# Designing a helical minibinder against a Stygiolobus DUF2226 protein

This site posed a mixed chemical problem: a helix bearing aromatic and aliphatic side chains lay beside a strand rich in glutamate. A binder had to cover the nonpolar surface while accommodating the negative charge next to it.

The target was a DUF2226 domain-containing protein from Stygiolobus, possibly a single domain of it: MVELKNDERIFRFVMKFIELREKLGDNLIKVTLEENKNEIVVYVRDKVDFTIDSVKFKSIKEELKEKLTQINGVRKVIFEENKVKVFVDKIYPELFETVSVTVYEIGKEFGEEIEWEIEEIT

The starting design was a 64-residue minibinder with two helices: MYPPPISAELEMLRYMMRQFARWARRIRERGGRSPREAEKIQRVRELLAARMAEAERAVRRERA

The predicted pose of the binder on its target:
């Protein structure tokens, strides 16, 4: 198992990381290497409009929008500075819990603590 | 005496408690609370307290 392939994978990761930092700047959150798929996963703040061979992009804002809008009762998601606003039909305990769990899990995946607000649509 | 290990569930519940506290504070700062808003806050508080108590009991059983 431990062989020259591990050193080669580390080298490719470092070279790819340098390229990604140049292209992404402040949009880059972190880069990980998926051993099973020989694939690099790049975590960014905002969606990118380009592709890189053997690289998968994940956007924190796109994940939040996608996952939160799937929750029954959530109508709109708006991003403000470093906060996400979640607009719902009615606030009740299980909805508050589901929104909180969803945001927490995305934050753990990206390595960031996400602040959010919840409001009823008037 | 051993402190209980911080589990992933307890970490998540503490995050929820922080978000709840911010939400309840924002309602108060908007000029007070109607009875309906007070009821919503209390119902969420009760759910979170129940979840935390369950998690803490589970952590203690695991350590025992």
């Amino acid at each position: 198992m431990v062989e020259l392939k591990n050193d080669e994978r580390i080298f490719r990761f470092v070279m790819k990381f340098i390229e990604l930092r140049e292209k992404l700047g402040d949009n880059l959150i972190k880069v990980t290497l998926e051993e099973n798929k020989n694939e690099i996963v790049v975590y960014v703040r905002d969606k990118v409009d380009f592709t890189i061979d053997s690289v998968k992009f994940k956007s924190i804002k796109e994940e939040l929008k996608e996952k939160l809008t799937q929750i029954n009762g959530v109508r709109k998601v708006i991003f403000e500075e470093n906060k996400v606003k979640v607009f719902v039909d009615k606030i009740y305990p299980e909805l508050f819990e589901t929104v909180s769990v969803t945001v927490y899990e995305i934050g753990k995946e990206f390595g960031e603590e996400i602040e959010w607000e919840i409001e009823e649509i008037t | 005496m051993y402190p209980p290990p911080i589990s992933a569930e307890l970490e998540m519940l503490r995050y929820m408690m922080r978000q709840f506290a911010r939400w309840a504070r924002r309602i108060r700062e908007r000029g007070g609370r109607s009875p309906r808003e007070a009821e919503k806050i209390q119902r969420v508080r009760e759910l979170l307290a129940a979840r935390m108590a369950e998690a803490e009991r589970a952590v203690r059983r695991e350590r025992a």

Nothing was measured in a lab; structures and effects alike were computed predictions. In each round, a script chose mutations in the best binder so far, called the parent, and the variant was compared with that parent.

## Helix 1 and its flanking contacts

Round 1 tested p.Tyr15Phe/p.Trp23Phe. Binder Tyr15 had rested against target Tyr104 and Glu113 and hydrogen-bonded to Trp116 and the Ile114 backbone, while binder Trp23 had covered target Ile91, Phe96 and Ile118. Predicted binding was much weaker, and the starting design stayed the parent. The variant could not be placed reliably on the target. Losing the hydroxyl, shrinking the larger ring, or both could have been responsible.

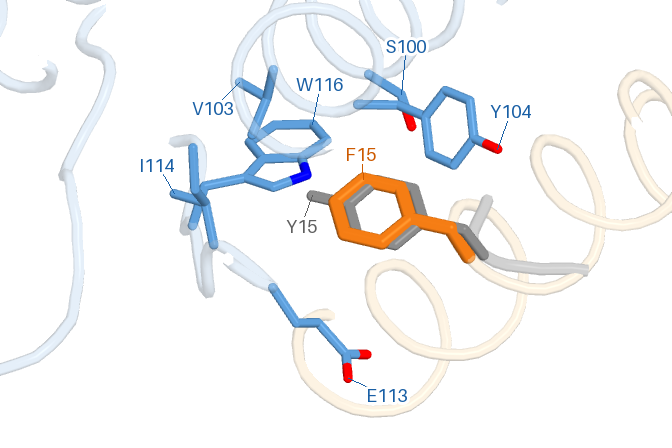
The p.Tyr15Phe mutation near target Tyr104, Ile114 and Trp116, with the old side chain gray, the new one orange and target residues blue. In every panel, a dashed line is a polar contact in that particular model; the discussion ignores those that don't recur across predictions.

In round 2, p.Arg18Thr/p.Arg26Leu replaced binder arginines that had formed salt bridges with target Glu113 and Glu117, respectively. The pair was predicted to be strongly deleterious and was dropped. No dependable binding geometry emerged, but removing positive charge opposite an acidic surface was a plausible cause.

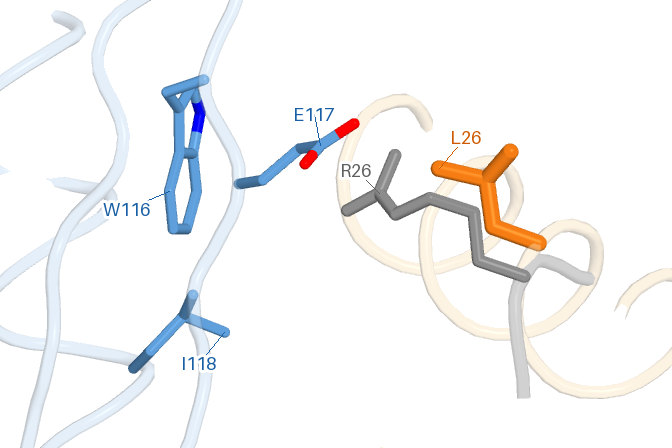
Binder p.Arg26Leu beside target Trp116, Glu117 and Ile118.

Round 3 combined p.Tyr15His/p.Lys40Leu, altering the hydrogen-bonding tyrosine and a helix 2 lysine that had paired with target Glu120. The variant was a poorer predicted binder and was set aside. His15 retained only the packing against target Tyr104, and Leu40 met target Ile91 and Tyr92. Binder Arg22 also lost its packing on target Glu115, and binder Arg30 its salt bridge to target Glu119. Histidine was probably too short to reach the tyrosine's hydrogen-bond partners.

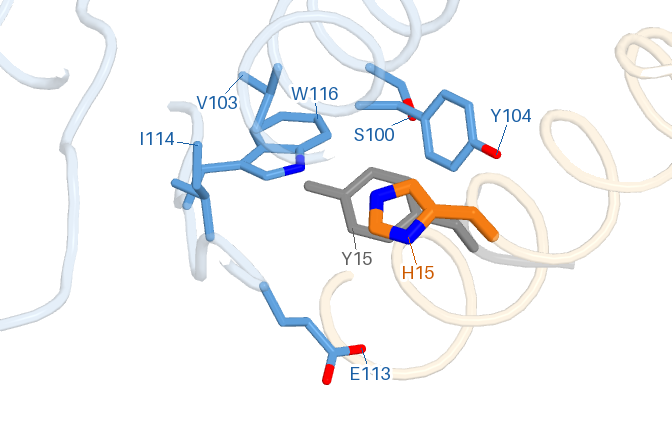
Binder p.Tyr15His near target Tyr104, Glu113, Ile114 and Trp116.

Round 4 introduced p.Arg26Tyr/p.Arg43Phe. Binder Arg26 had lain along target Glu117 and paired with its charge, and binder Arg43 had leaned on target Pro93. The result was a large predicted loss, so neither was kept. The complex was too uncertain to read, although aromatic rings could not have replaced the arginines' attraction to nearby glutamates.

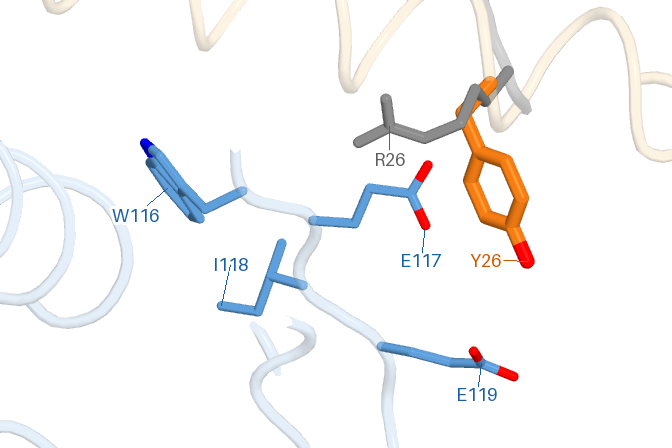
Binder p.Arg26Tyr opposite target Glu117 and Glu119.

Round 5 paired p.Glu11Ala/p.Tyr15Phe. Like Tyr15, binder Glu11 had packed against target Tyr104, and it had also formed a salt bridge with target Lys108. Predicted binding fell sharply, and the parent stood. Ala11 only grazed Tyr104. Phe15 sat among target Val103, Tyr104 and Trp116 but had no hydroxyl for hydrogen bonding. Together with round 1, this suggested that a ring alone was insufficient at position 15, though the lost salt bridge may have contributed.

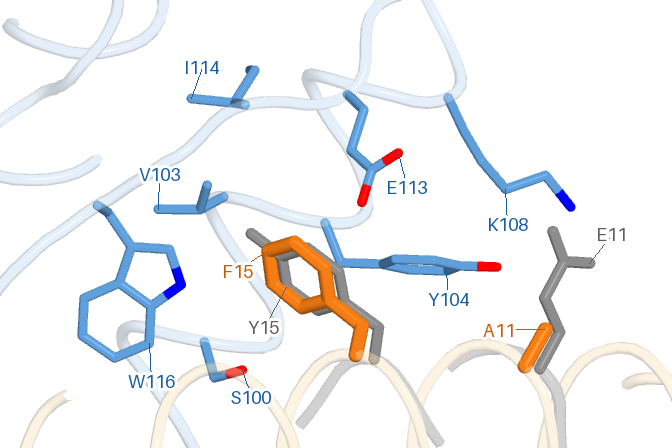
Binder p.Glu11Ala/p.Tyr15Phe near target Val103, Tyr104, Lys108 and Trp116.

## Around target Phe96

In round 6, p.Phe20Tyr/p.Arg22Met changed the binder ring lying against target Phe96 and the arginine paired with target Glu115. This was predicted to be deleterious and went no further. Tyr20 still met Phe96, and binder Gln19 gained a hydrogen bond to target Trp116, but Met22 hardly reached Glu115. The missing salt bridge was a likely cost, as was possibly a hydroxyl in nonpolar surroundings.

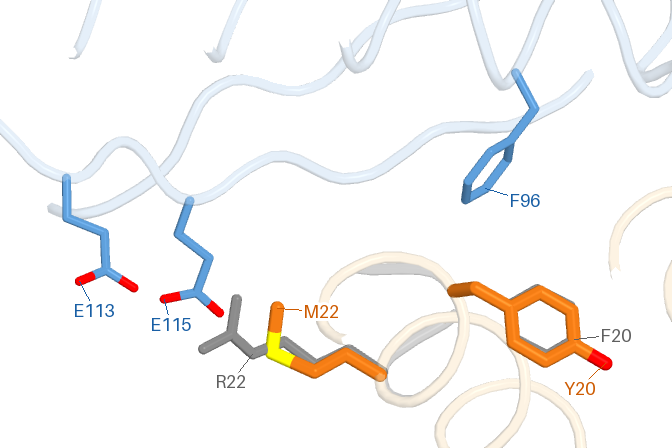
Binder p.Phe20Tyr/p.Arg22Met with target Phe96, Glu113 and Glu115.

Round 7 applied p.Val44Ala/p.Leu48Trp to helix 2. Binder Val44 had touched target Pro93 and Phe96, whereas Leu48 had made no lasting contact. Predicted binding was weaker, and both were discarded. Ala44 kept only Pro93, while Trp48 reached Pro93 and Phe96. Elsewhere, the binder lost Arg22's packing on target Glu115 and the salt bridges from Arg30 and Lys40 to target Glu119 and Glu120. Redistributing bulk may have tilted the binder away from the acidic strand.

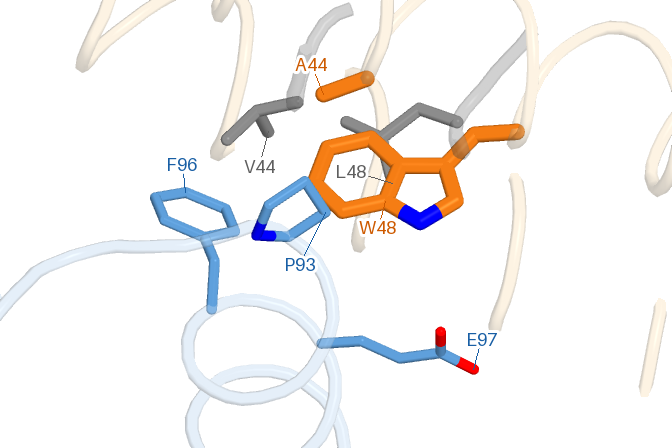
Binder p.Val44Ala/p.Leu48Trp near target Pro93, Phe96 and Glu97.

## The rim and outer surface

Round 8 tested p.Ala8Asp/p.Glu29Arg. Binder Ala8 had only brushed target Tyr104, and Glu29 had no regular partner on the target. The variant was a better predicted binder and became the parent. Asp8 formed a salt bridge with target Lys108, while Arg29 stayed out of contact. The new charge pair offered a likely explanation, but Arg29 might also have helped through longer-range attraction to the acidic strand.

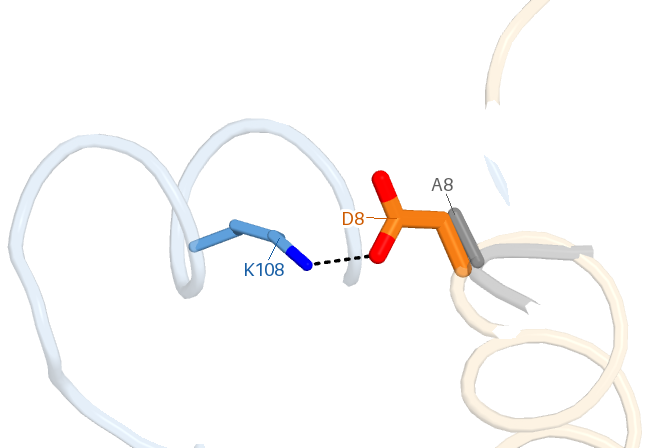
Binder p.Ala8Asp beside target Lys108.

Round 9 brought p.Gly31Ser/p.Arg63Ala, at binder positions that had not engaged the target consistently. The pair was predicted to be beneficial and was carried forward. Neither new residue engaged it either, so contacts did not explain the gain. Replacing flexible glycine may have steadied the end of helix 1.

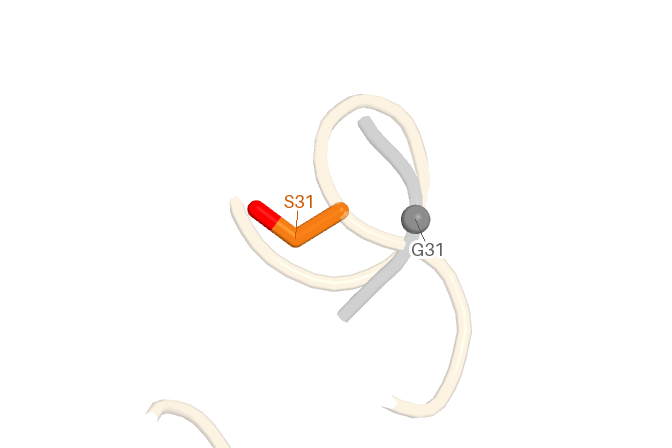
Binder p.Gly31Ser, with no target residue close enough to draw.

## Facing the acidic strand and Lys108

In round 10, p.Arg18Leu/p.Arg26Lys replaced the binder's salt-bridge partners for target Glu113 and Glu117. A predicted loss followed, and the parent was retained. Lys26 preserved the salt bridge but not the packing, and Leu18 held no contact. Binder Tyr15 also slipped off Glu113, although binder Glu11 gained a hydrogen bond to target Tyr104. The lost charge at position 18 was a reasonable suspect, but lysine may also have been an imperfect substitute.

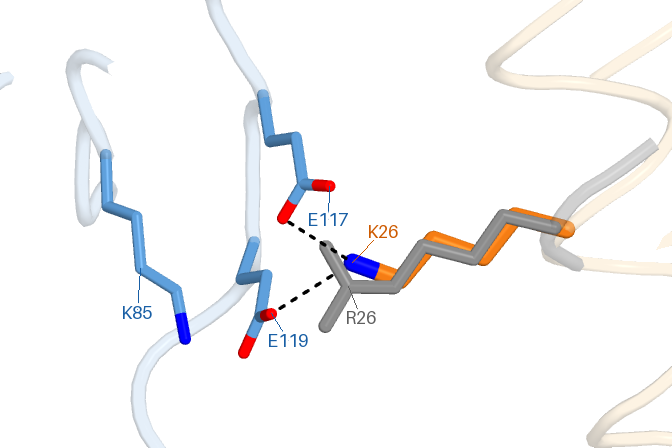
Binder p.Arg26Lys near target Lys85, Glu117 and Glu119.

Round 11 changed the same arginines, still paired with target Glu113 and Glu117, through p.Arg18Trp/p.Arg26Asn. The variant was a far poorer predicted binder and was rejected. Its position on the target was unresolved. As in round 2, neutralizing both positions appeared more costly than leaving one positive.

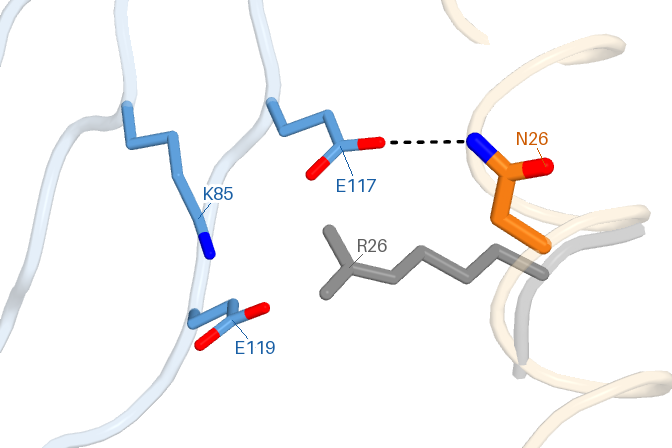
Binder p.Arg26Asn with target Lys85, Glu117 and Glu119.

Round 12 combined p.Asp8Asn/p.Arg26Tyr, at binder residues that had formed salt bridges with target Lys108 and Glu117. Predicted binding was much weaker, and neither mutation was adopted. Asn8 merely skimmed target Tyr104, and Tyr26 made only glancing contact with target Glu119. Because asparagine resembles aspartate in shape, the lost Lys108 contact probably reflected charge, but the accompanying tyrosine could have caused much of the decline.

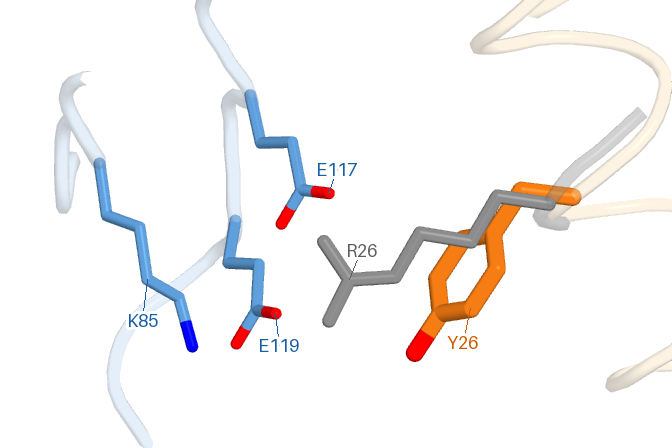
Binder p.Arg26Tyr near target Lys85, Glu117 and Glu119.

## Helix 2 and the start of helix 1

Round 13 introduced p.Pro5Glu/p.Leu48Ile, where neither binder residue had stayed in touch with the target. Predicted binding was stronger, making this variant the parent. The replacements also remained out of contact, but binder Glu11 gained a hydrogen bond to target Tyr104. An indirect effect on the start of helix 1, or on packing between the helices, was possible but unproven.

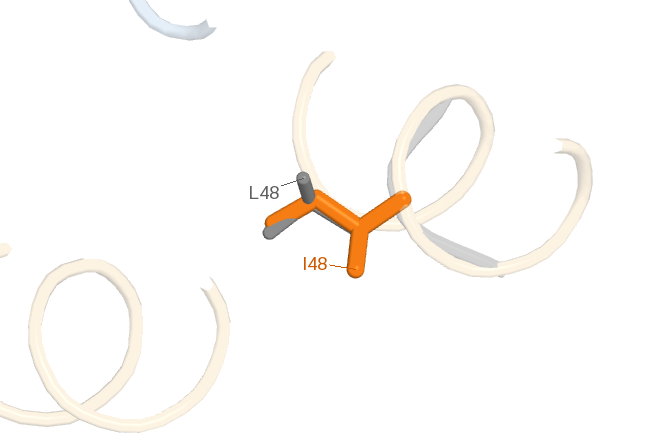
Binder p.Leu48Ile, with no target residue near enough to show.

Round 14 tested p.Ser34Asp/p.Val44Ile. Binder Ser34 had sat in a loop without a steady target partner, and Val44 had rested on target Pro93 and Phe96. The pair was predicted to be neutral and was not kept. Asp34 found no partner and Ile44 met the same residues as valine, so the extra carbon apparently added little.

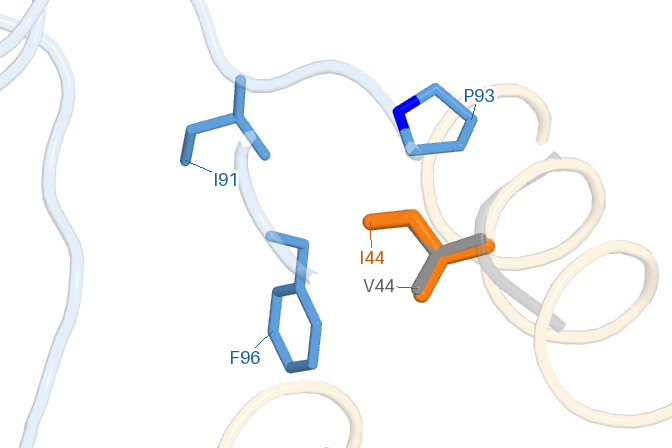
Binder p.Val44Ile beside target Ile91, Pro93 and Phe96.

In round 15, p.Glu11Arg/p.Val44Ile altered that valine again, along with the binder glutamate that had packed against and hydrogen-bonded to target Tyr104. Predicted binding was essentially unchanged, as was the parent. Ile44 behaved as before, and Arg11 scarcely contacted Tyr104. Binder Asp8 now packed against target Lys108 but also lay near the like-charged target Glu105. With Asp8 available to Lys108, Glu11 seemed dispensable.

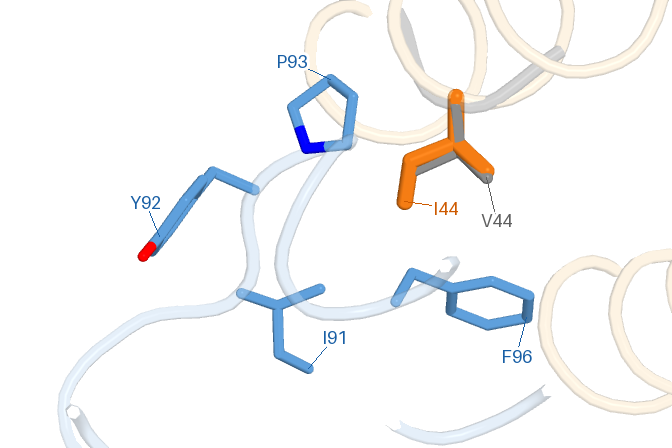
Binder p.Val44Ile with target Ile91, Tyr92, Pro93 and Phe96.

## Across the helix and strand

Round 16 applied p.Tyr15Met/p.Arg22Asp. Binder Tyr15 had linked target Tyr104 with Glu113, Ile114 and Trp116, and Arg22 had paired with target Glu115. The combination was predicted to be strongly deleterious and was abandoned. No trustworthy complex was obtained. Methionine lacked both ring and hydroxyl, and aspartate would have faced a like charge, so either could have accounted for the loss.

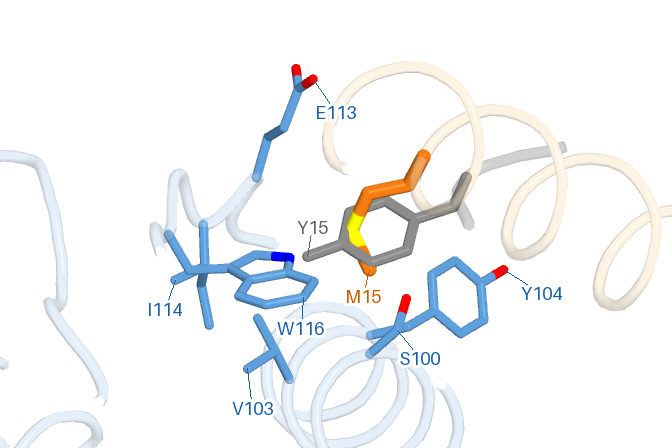
Binder p.Tyr15Met near target Tyr104, Glu113, Ile114 and Trp116.

Round 17 paired p.Met12Ser/p.Lys40Leu. Binder Met12 had covered target Val101 and Tyr104, and Lys40 had formed a salt bridge with target Glu120. There was no clear predicted gain or loss, so the parent stayed. Ser12 kept Tyr104, and Leu40 settled against target Ile91. Binder Arg36 took over Glu120 and binder Met16 reached target Phe96, perhaps offsetting the lost contacts, including binder Arg30's bridge to target Glu119. Tolerance of Leu40 here pointed toward His15 as the problem in round 3, although the parents differed.

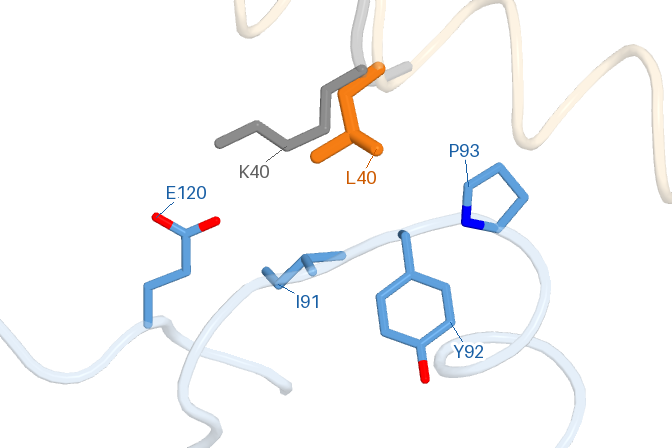
Binder p.Lys40Leu near target Ile91, Tyr92, Pro93 and Glu120.

Round 18 tested p.Phe20Asp/p.Arg26Lys. Binder Phe20 had packed against target Phe96, while Arg26 in this parent had lain along target Glu117 and paired with Glu119. The outcome was a large predicted loss, and neither was retained. Lys26 bridged both glutamates, and Asp20 remained against Phe96. Binder Met16 also reached Phe96, while binder Arg51 lost its packing on target Glu97. With the charge at position 26 preserved, burying a carboxylate against an aromatic ring was the likelier cause.

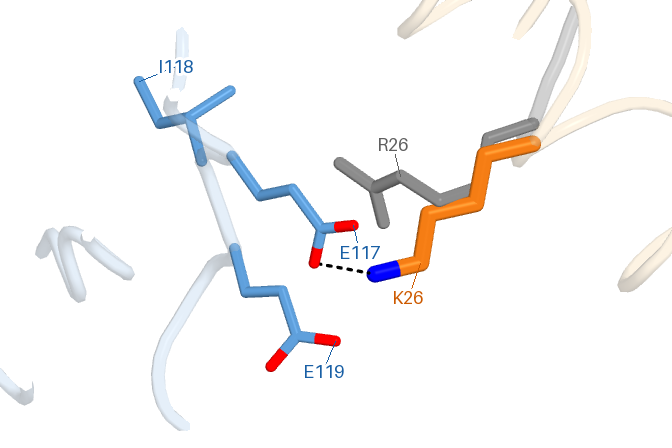
Binder p.Arg26Lys opposite target Glu117, Ile118 and Glu119.

## The final interface

The best design came from round 13 and carried p.Pro5Glu/p.Ala8Asp/p.Glu29Arg/p.Gly31Ser/p.Leu48Ile/p.Arg63Ala. It was a far better predicted binder than the starting design, with a confidently modelled interface.

Its sequence was: MYPPEISDELEMLRYMMRQFARWARRIRRRSGRSPREAEKIQRVRELIAARMAEAERAVRREAA

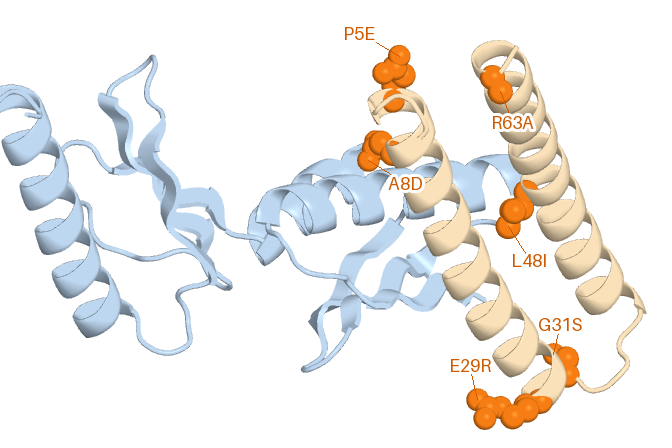
The final complex, with the target pale blue, the binder pale orange and side chains that differ from the start as orange spheres.

Because mutations always came in pairs, individual preferences remained inferences. The predictions favored tyrosine at binder position 15, with its ring against target Tyr104 and hydrogen bonds to Trp116 and the Ile114 backbone. They also favored nonpolar cover for target Phe96, supplied by binder Phe20, Trp23 and either valine or isoleucine at 44.

Around that center, the predictions favored complementary charge: arginines at binder positions 18, 22 and 26 facing target Glu113, Glu115 and Glu117 or Glu119, and aspartate at 8 facing target Lys108. Binder positions 11, 12 and 40 appeared more forgiving in the later parent, and changes outside the interface were also predicted to help. The changes to avoid, on these predictions, were replacing Tyr15, neutralizing or reversing those arginines, putting charge at position 20, and trading Val44's bulk for a tryptophan at 48.